# A nanobody against NADH dehydrogenase assembly factor 3

An arginine on a β-strand, offering both a positive charge and a long flank to pack against, marks this site on NADH dehydrogenase [ubiquinone] 1 alpha subcomplex assembly factor 3, from an alphaproteobacterium. Every structure and binding verdict here comes from computation, not experiment.

Target: MMEIDERDDPRLPLVKGYGPDHFTLAGVRVEGAVLVLPEGWVRLGPLSLDEVGPAHLEALQEADPPIDLLLLGTGARWQEIPSSIARLLKTMDVRAESMASAAAARTFNVLLLEDRRVACLLLPVGDLPSQ

Starting nanobody: QVQLQESGGGLVQAGGSLRLSCTYSGQGAGGQNMGWFRQAPGKERETVATIGPFDGGTQYADAVKGRFTISRDNAKDTVYLEMNSLKPEDTAVYYCASVLIITPDGAYDNWGQGTQVTVSS

Predicted starting complex, target first:
């Protein structure tokens, strides 16, 4: 299990660590993929990058104040943003950047602590959901 | 507004099994995080099990791991709690709740009215 050790603010959903199949958000273990917003998170469960669709991004669309940047954590290594996801985010007026999940989590924490309206969608680093 | 209705509570002998159901309705309900919570008399409400909108993102309280299973069927607009190997200390009112975004304080926005589970020894 890898730790992302940050100064604590227990009211913020900081990504504190991760393992092959989970993330630790504000001290809570969350298995599978997760969408993290400034207010908290949505559990996405087993999910591969090519399965991400409108239902998984619903909380971004409902966010108030709006989210202006999504960090897409693509797992253990960087992968390109699928065109379907890019199209969805454009309709929501949300910019997107992809990176490995560990990097996305660290960048999310920095931006969240700077009071940015940022979100991250984090795929687990171990492997693609196979179930 | 999401609305939640629990059912399936009742009286059961220790070691027995019970299945709770929570039907949900309202715009956006299928996309929400759901959970089962319980409150025994004189105690604070506690989390029993939670599940994300995409079946497979589950969590359980330590006291119920291996005995309880949460599951979700969006086609039937229902969340289930299968309770096995029931103990008298499982006696409580069980509540279904939902929230779009799980906050670090664990607050849920929408609550059912609760269903009584009583486990006799």
């Amino acid at each position: 299990m890898m730790e992302i050790d940050e100064r604590d603010d227990p009211r913020l959903p900081l990504v504190k660590g991760y393992g092959p199949d989970h993330f630790t958000l504000a001290g809570v273990r969350v298995e599978g993929a997760v969408l993290v917003l400034p207010e908290g998170w949505v559990r996405l469960g087993p999910l591969s990058l090519d399965e991400v669709g409108p239902a998984h991004l619903e909380a971004l669309q409902e966010a108030d104040p709006p989210i202006d940047l999504l960090l897409l954590g693509t797992g253990a290594r960087w992968q390109e943003i699928p065109s379907s996801i890019a199209r969805l985010l454009k309709t929501m007026d949300v910019r997107a950047e992809s990176m490995a999940s560990a990097a996305a989590a660290r960048t999310f924490n920095v931006l969240l602590l700077e009071d940015r309206r940022v979100a991250c969608l984090l795929l687990p680093v171990g492997d693609l959901p196979s179930q | 507004q999401v609305q939640l209705q629990e059912s399936g509570g009742g009286l059961v002998q220790a070691g027995g099994s019970l299945r709770l159901s929570c039907t949900y309705s309202g715009q956006g309900a299928g996309g929400q995080n759901m959970g089962w919570f319980r409150q025994a008399p004189g105690k604070e409400r506690e989390t029993v099990a939670t599940i994300g909108p995409f079946d497979g993102g589950t969590q359980y309280a330590d006291a119920v791991k291996g005995r309880f299973t949460i599951s979700r069927d969006n086609a039937k607009d229902t969340v289930y709690l299968e309770m096995n190997s029931l103990k008298p200390e499982d006696t409580a009112v069980y509540y279904c709740a939902s929230v779009l975004i799980i906050t670090p304080d664990g607050a849920y926005d929408n609550w059912g009215q609760g269903t009584q589970v009583t486990v006799s020894s």

Numbering runs sequentially along each chain. The nanobody's CDR2 loop meets the target's Arg43 and its neighbours, while CDR3 lies along target Trp41 and reaches a helix carrying Glu58 and Glu62. Each mutant alters the nanobody and is compared with the baseline, the best design so far.

## CDR2 and CDR1 at the strand and helix

Does asparagine in place of Gly52 outperform the starting design?

Prediction: yes, and it becomes the baseline. Glycine only grazes target Arg43, whereas asparagine packs against it and hydrogen-bonds to its backbone. The nanobody's Asp55 also gains a salt bridge to that arginine, although CDR3 gives up some packing.

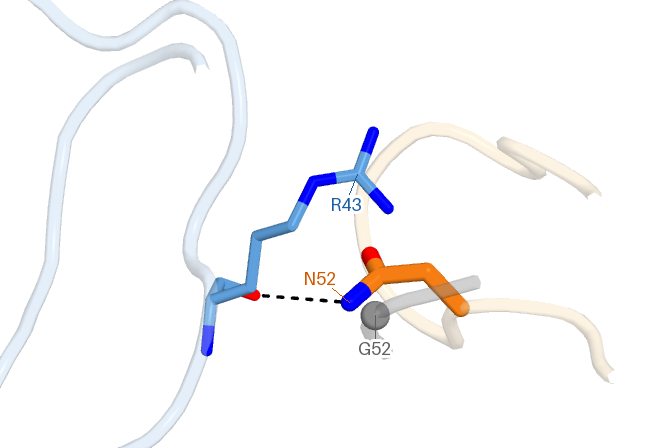
Asparagine in place of Gly52 beside target Arg43, with the old side chain gray, the new one orange and target residues blue. Only one of the repeated predictions is pictured each time, with dashes for its possible hydrogen bonds; a bond that most other predictions lack is treated as absent in the text.

Is tyrosine in place of Phe54 bad news for binding?

Prediction: yes, very bad. Phenylalanine packs against target Leu44, Ala55 and His56; tyrosine loses Ala55, and the nanobody's Asn52 loses its hydrogen bond. The added hydroxyl may fit this patch poorly.

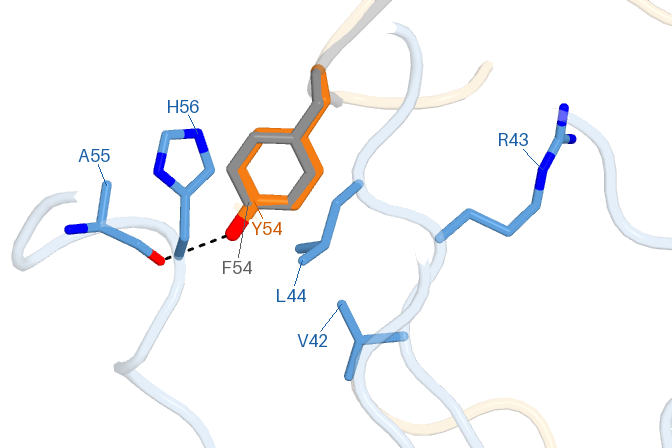
Tyrosine in place of Phe54, with target Leu44, Ala55 and His56.

Is arginine in place of Gly31 a downgrade?

Prediction: no, an upgrade, and it is carried forward. This CDR1 position had no steady contact. Arginine reaches the target helix, packing against Ala55 and Glu58 and pairing with the glutamate's negative charge.

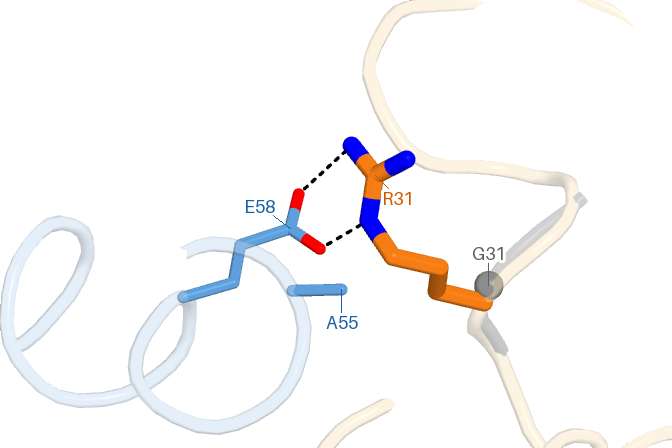
Arginine in place of Gly31, with target Ala55 and Glu58.

Does arginine in place of Asn52 beat the baseline?

Prediction: no, it falls far short. Packing against target Arg43 survives, but the hydrogen bond to its backbone goes, and the like charges probably repel.

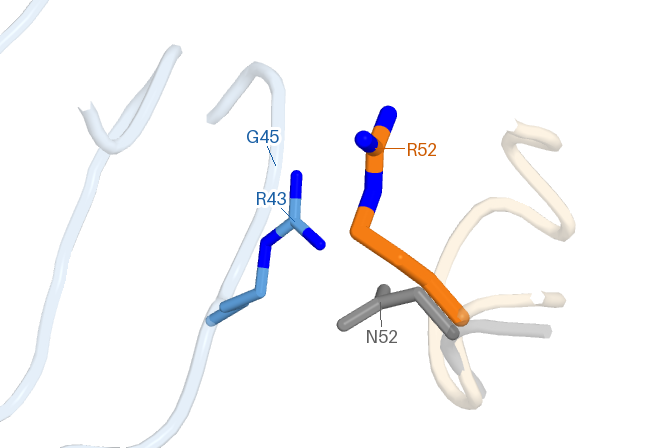
Arginine in place of Asn52, with target Arg43 and Gly45.

## CDR3 and CDR2 across the site

Does valine in place of Leu100 hurt binding?

Prediction: yes, it does. From CDR3, leucine touches both Ala59 and Glu62 on the target helix. Valine keeps only Ala59, suggesting that reach matters here.

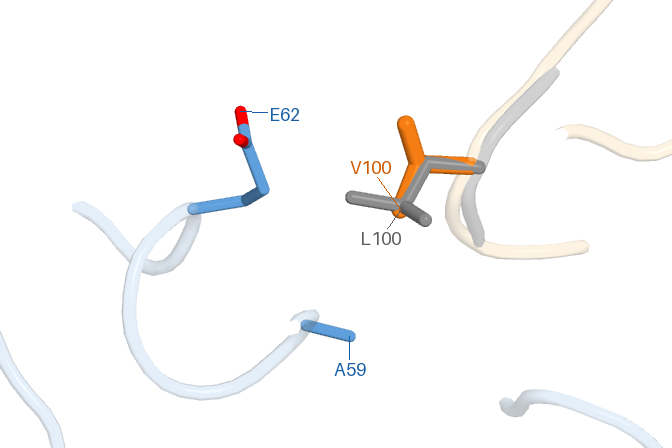
Valine in place of Leu100, with target Ala59 and Glu62.

Is tyrosine in place of Asp55 a step down?

Prediction: yes, a large one. Tyrosine packs along target Leu44, Gly45 and Pro46, but trades the salt bridge to Arg43 for a hydrogen bond. Extra packing apparently cannot replace the charge pair.

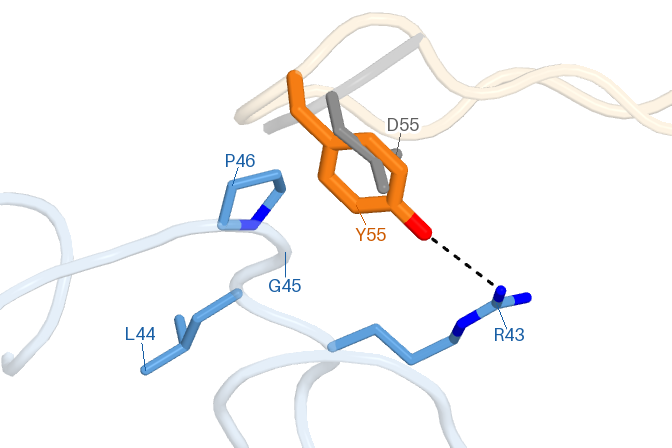
Tyrosine in place of Asp55, with target Arg43, Leu44, Gly45 and Pro46.

Does tryptophan in place of Phe54 outperform the baseline?

Prediction: no, it is on par, so phenylalanine stays. The larger ring loses target Val42 but keeps Leu44, Ala55 and His56, which may be the more important part of this patch.

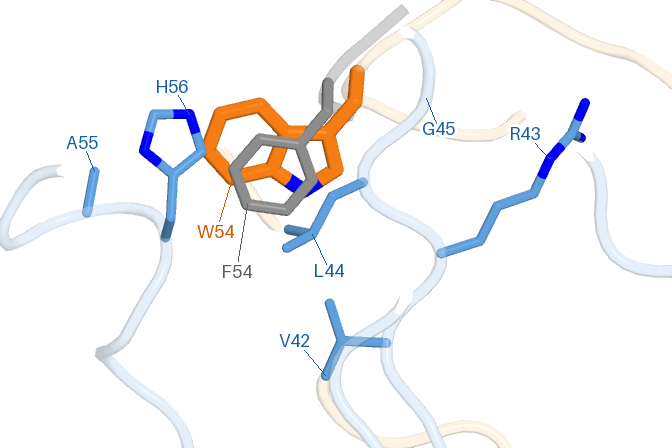
Tryptophan in place of Phe54, with target Val42, Leu44, Ala55 and His56.

Are leucine in place of Phe54 and alanine in place of Pro104, together, bad news?

Prediction: yes, by a wide margin. Leucine retains only target Leu44, while alanine gives up proline's packing against target Ala26 and Trp41. The nanobody's Asn52 also loses its hydrogen bond. Neither change can be blamed alone.

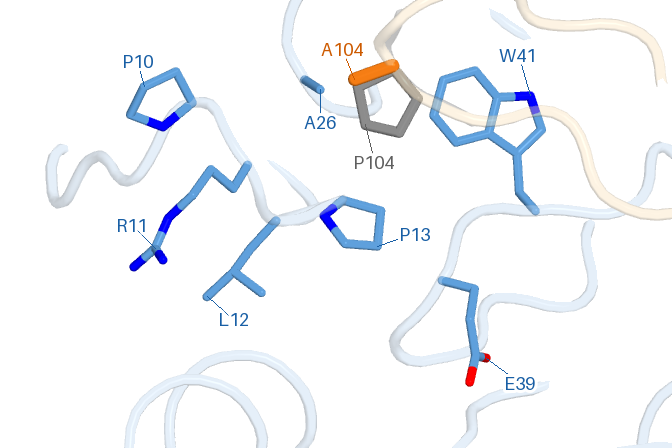
Alanine in place of Pro104, with target Pro10, Ala26 and Trp41.

Should tyrosine in place of Ile102 count as a downgrade?

Prediction: yes, a severe one. This CDR3 residue keeps its backbone hydrogen bond and packing with target Trp41, and now touches Arg43 too. But the nanobody's Asp55 loses its salt bridge, perhaps because the ring disturbs that arginine.

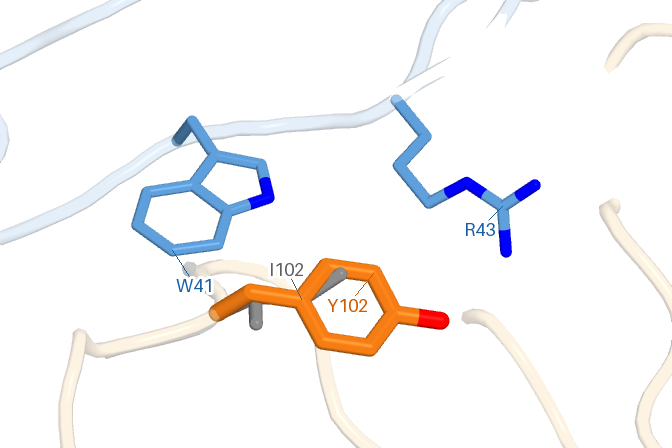
Tyrosine in place of Ile102, with target Trp41 and Arg43.

Does threonine in place of Asp55 improve on the baseline?

Prediction: no, it underperforms. Uncharged threonine cannot form the salt bridge to target Arg43 and touches target Glu31 instead. The pose shifts: the nanobody's Asn33 gains a hydrogen bond to the arginine, but its Asn52 loses one and its Phe54 leaves target Val42 and Ala55.

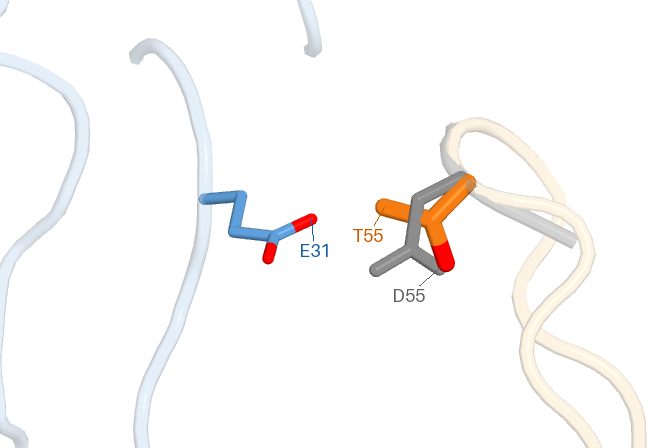
Threonine in place of Asp55 near target Glu31, with the old binder laid onto the new pose.

Is isoleucine in place of Phe54 harmful?

Prediction: yes, very. Isoleucine touches target Leu44 and Gly45 but misses the helix. The nanobody also loses Asn52's hydrogen bond and Leu100's packing. Being hydrophobic seems insufficient without a ring's reach.

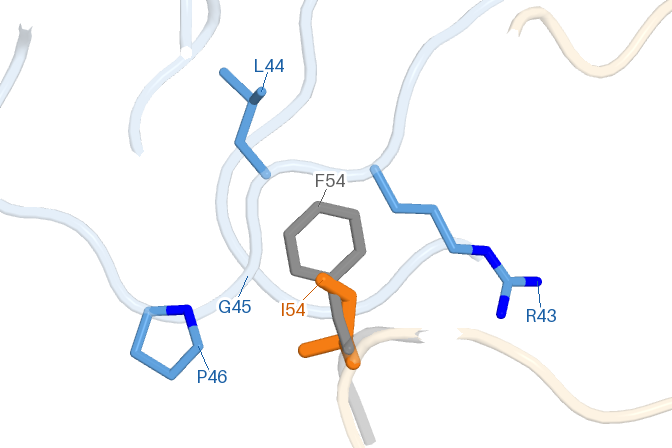
Isoleucine in place of Phe54 near target Leu44 and Gly45, with the old binder laid onto the new pose.

Do arginine in place of Leu100 and leucine in place of Ile101 add up to a downgrade?

Prediction: no, an upgrade, and both join the baseline. Arginine keeps target Ala59 and forms salt bridges with Glu58 and Glu62. Leucine loses Ala59 but still packs against target Leu37, Glu39, Gly40 and Trp41. Charge pairing is a plausible cause, though neither change is tested alone.

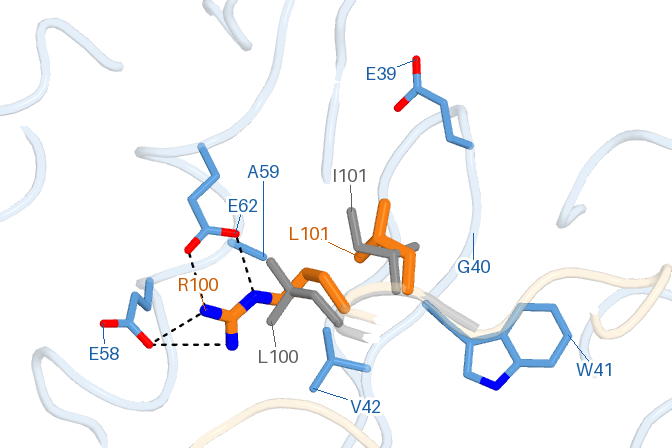
Arginine in place of Leu100 and leucine in place of Ile101, with target Trp41, Glu58, Ala59 and Glu62.

## Around the target's Arg43

Does leucine in place of Asn52 outdo the baseline?

Prediction: no, it does far worse. Leucine is similar in size and still packs against target Arg43, but its side chain cannot hydrogen-bond. The nanobody's Asp55 salt bridge also disappears, suggesting that asparagine helps organize this corner.

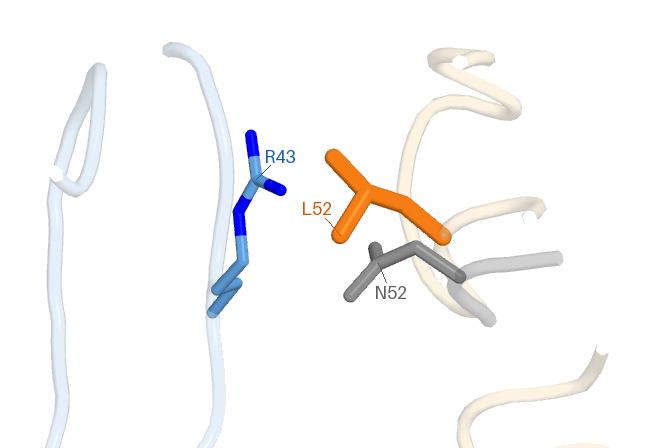
Leucine in place of Asn52, with target Arg43.

Are glutamate in place of Asn52 and asparagine in place of Arg100 bad news as a pair?

Prediction: yes, very bad. Glutamate forms a salt bridge with target Arg43, but the hydrogen bond to its backbone and the nanobody's Asp55 bridge both vanish. The new asparagine is too short and neutral to pair with target Glu58 and Glu62. Either change could be responsible.

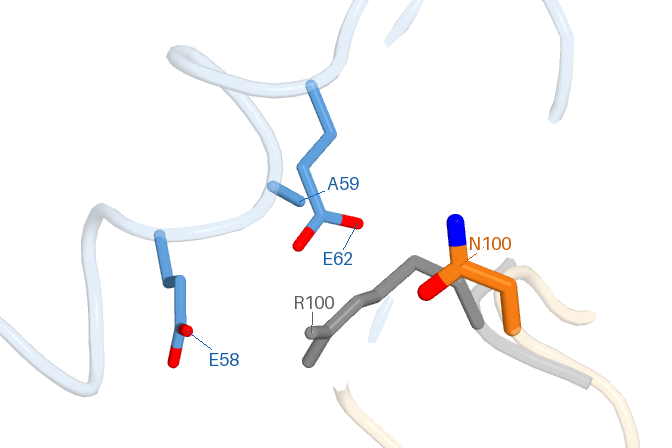
Asparagine in place of Arg100, with target Glu58, Ala59 and Glu62.

Is tryptophan in place of Ile102 a step backward?

Prediction: yes, it is. Contacts with target Trp41 persist, but the nanobody's Asp55 loses its salt bridge, as it does with tyrosine here, and its Asn52 and Leu101 lose packing. A bulky ring appears to unsettle its neighbours.

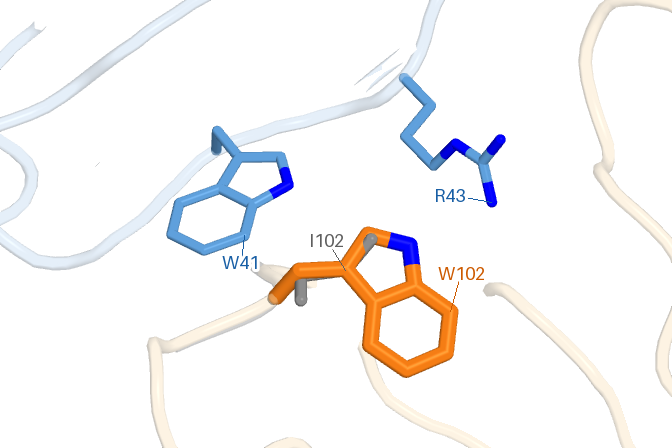
Tryptophan in place of Ile102, with target Trp41 and Arg43.

Does alanine in place of Gly57 outperform the baseline?

Prediction: yes, and it is kept. Both residues merely brush target Arg43, so the contacts do not explain the gain. Alanine might stiffen CDR2.

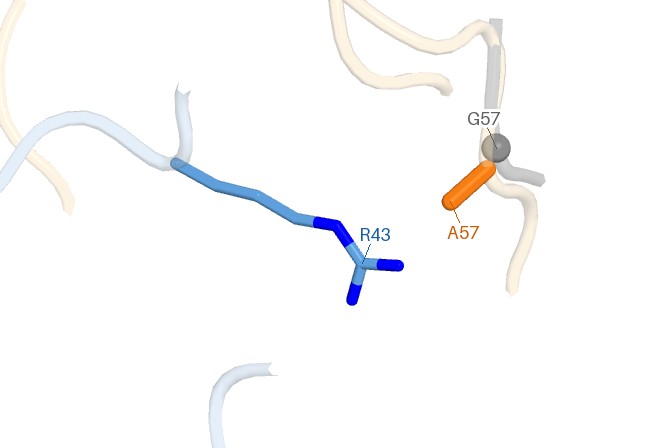
Alanine in place of Gly57, with target Arg43.

## What this target wants

That mutant is the best overall, carrying Arg31, Asn52, Ala57, Arg100 and Leu101. It is predicted to bind far better than the starting nanobody, with a confidently modelled interface.

Final nanobody: QVQLQESGGGLVQAGGSLRLSCTYSGQGAGRQNMGWFRQAPGKERETVATINPFDGATQYADAVKGRFTISRDNAKDTVYLEMNSLKPEDTAVYYCASVRLITPDGAYDNWGQGTQVTVSS

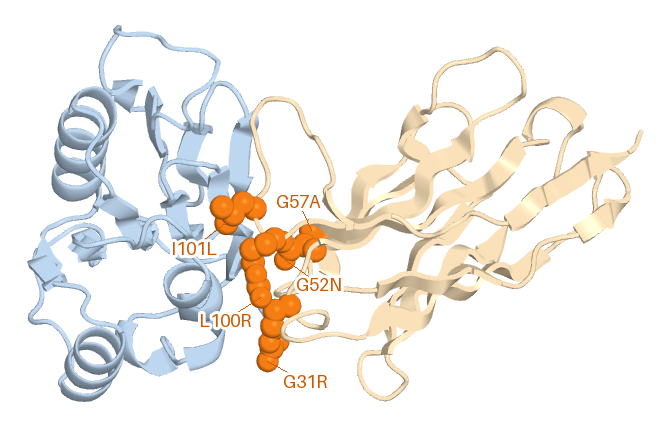
The final complex, with the target pale blue, the binder pale orange and side chains that differ from the start as orange spheres.

The predictions favor a nanobody that meets target Arg43 with Asn52, hydrogen-bonded to its backbone, and Asp55, paired with its charge. Alanine is preferred to glycine at nearby position 57. Position 54 suits phenylalanine or tryptophan, reaching from target Leu44 to Ala55 and His56.

The target's acidic helix favors long, positive side chains, as supplied by the nanobody's Arg31 and Arg100. Around target Trp41, the best design uses nonpolar Leu101, Ile102 and Pro104, with Ile102 also bonding backbone to backbone.

On the nanobody, the predictions argue against arginine or leucine at 52, tyrosine or isoleucine at 54, losing the charge at 55, short side chains at 100 and aromatic rings at 102.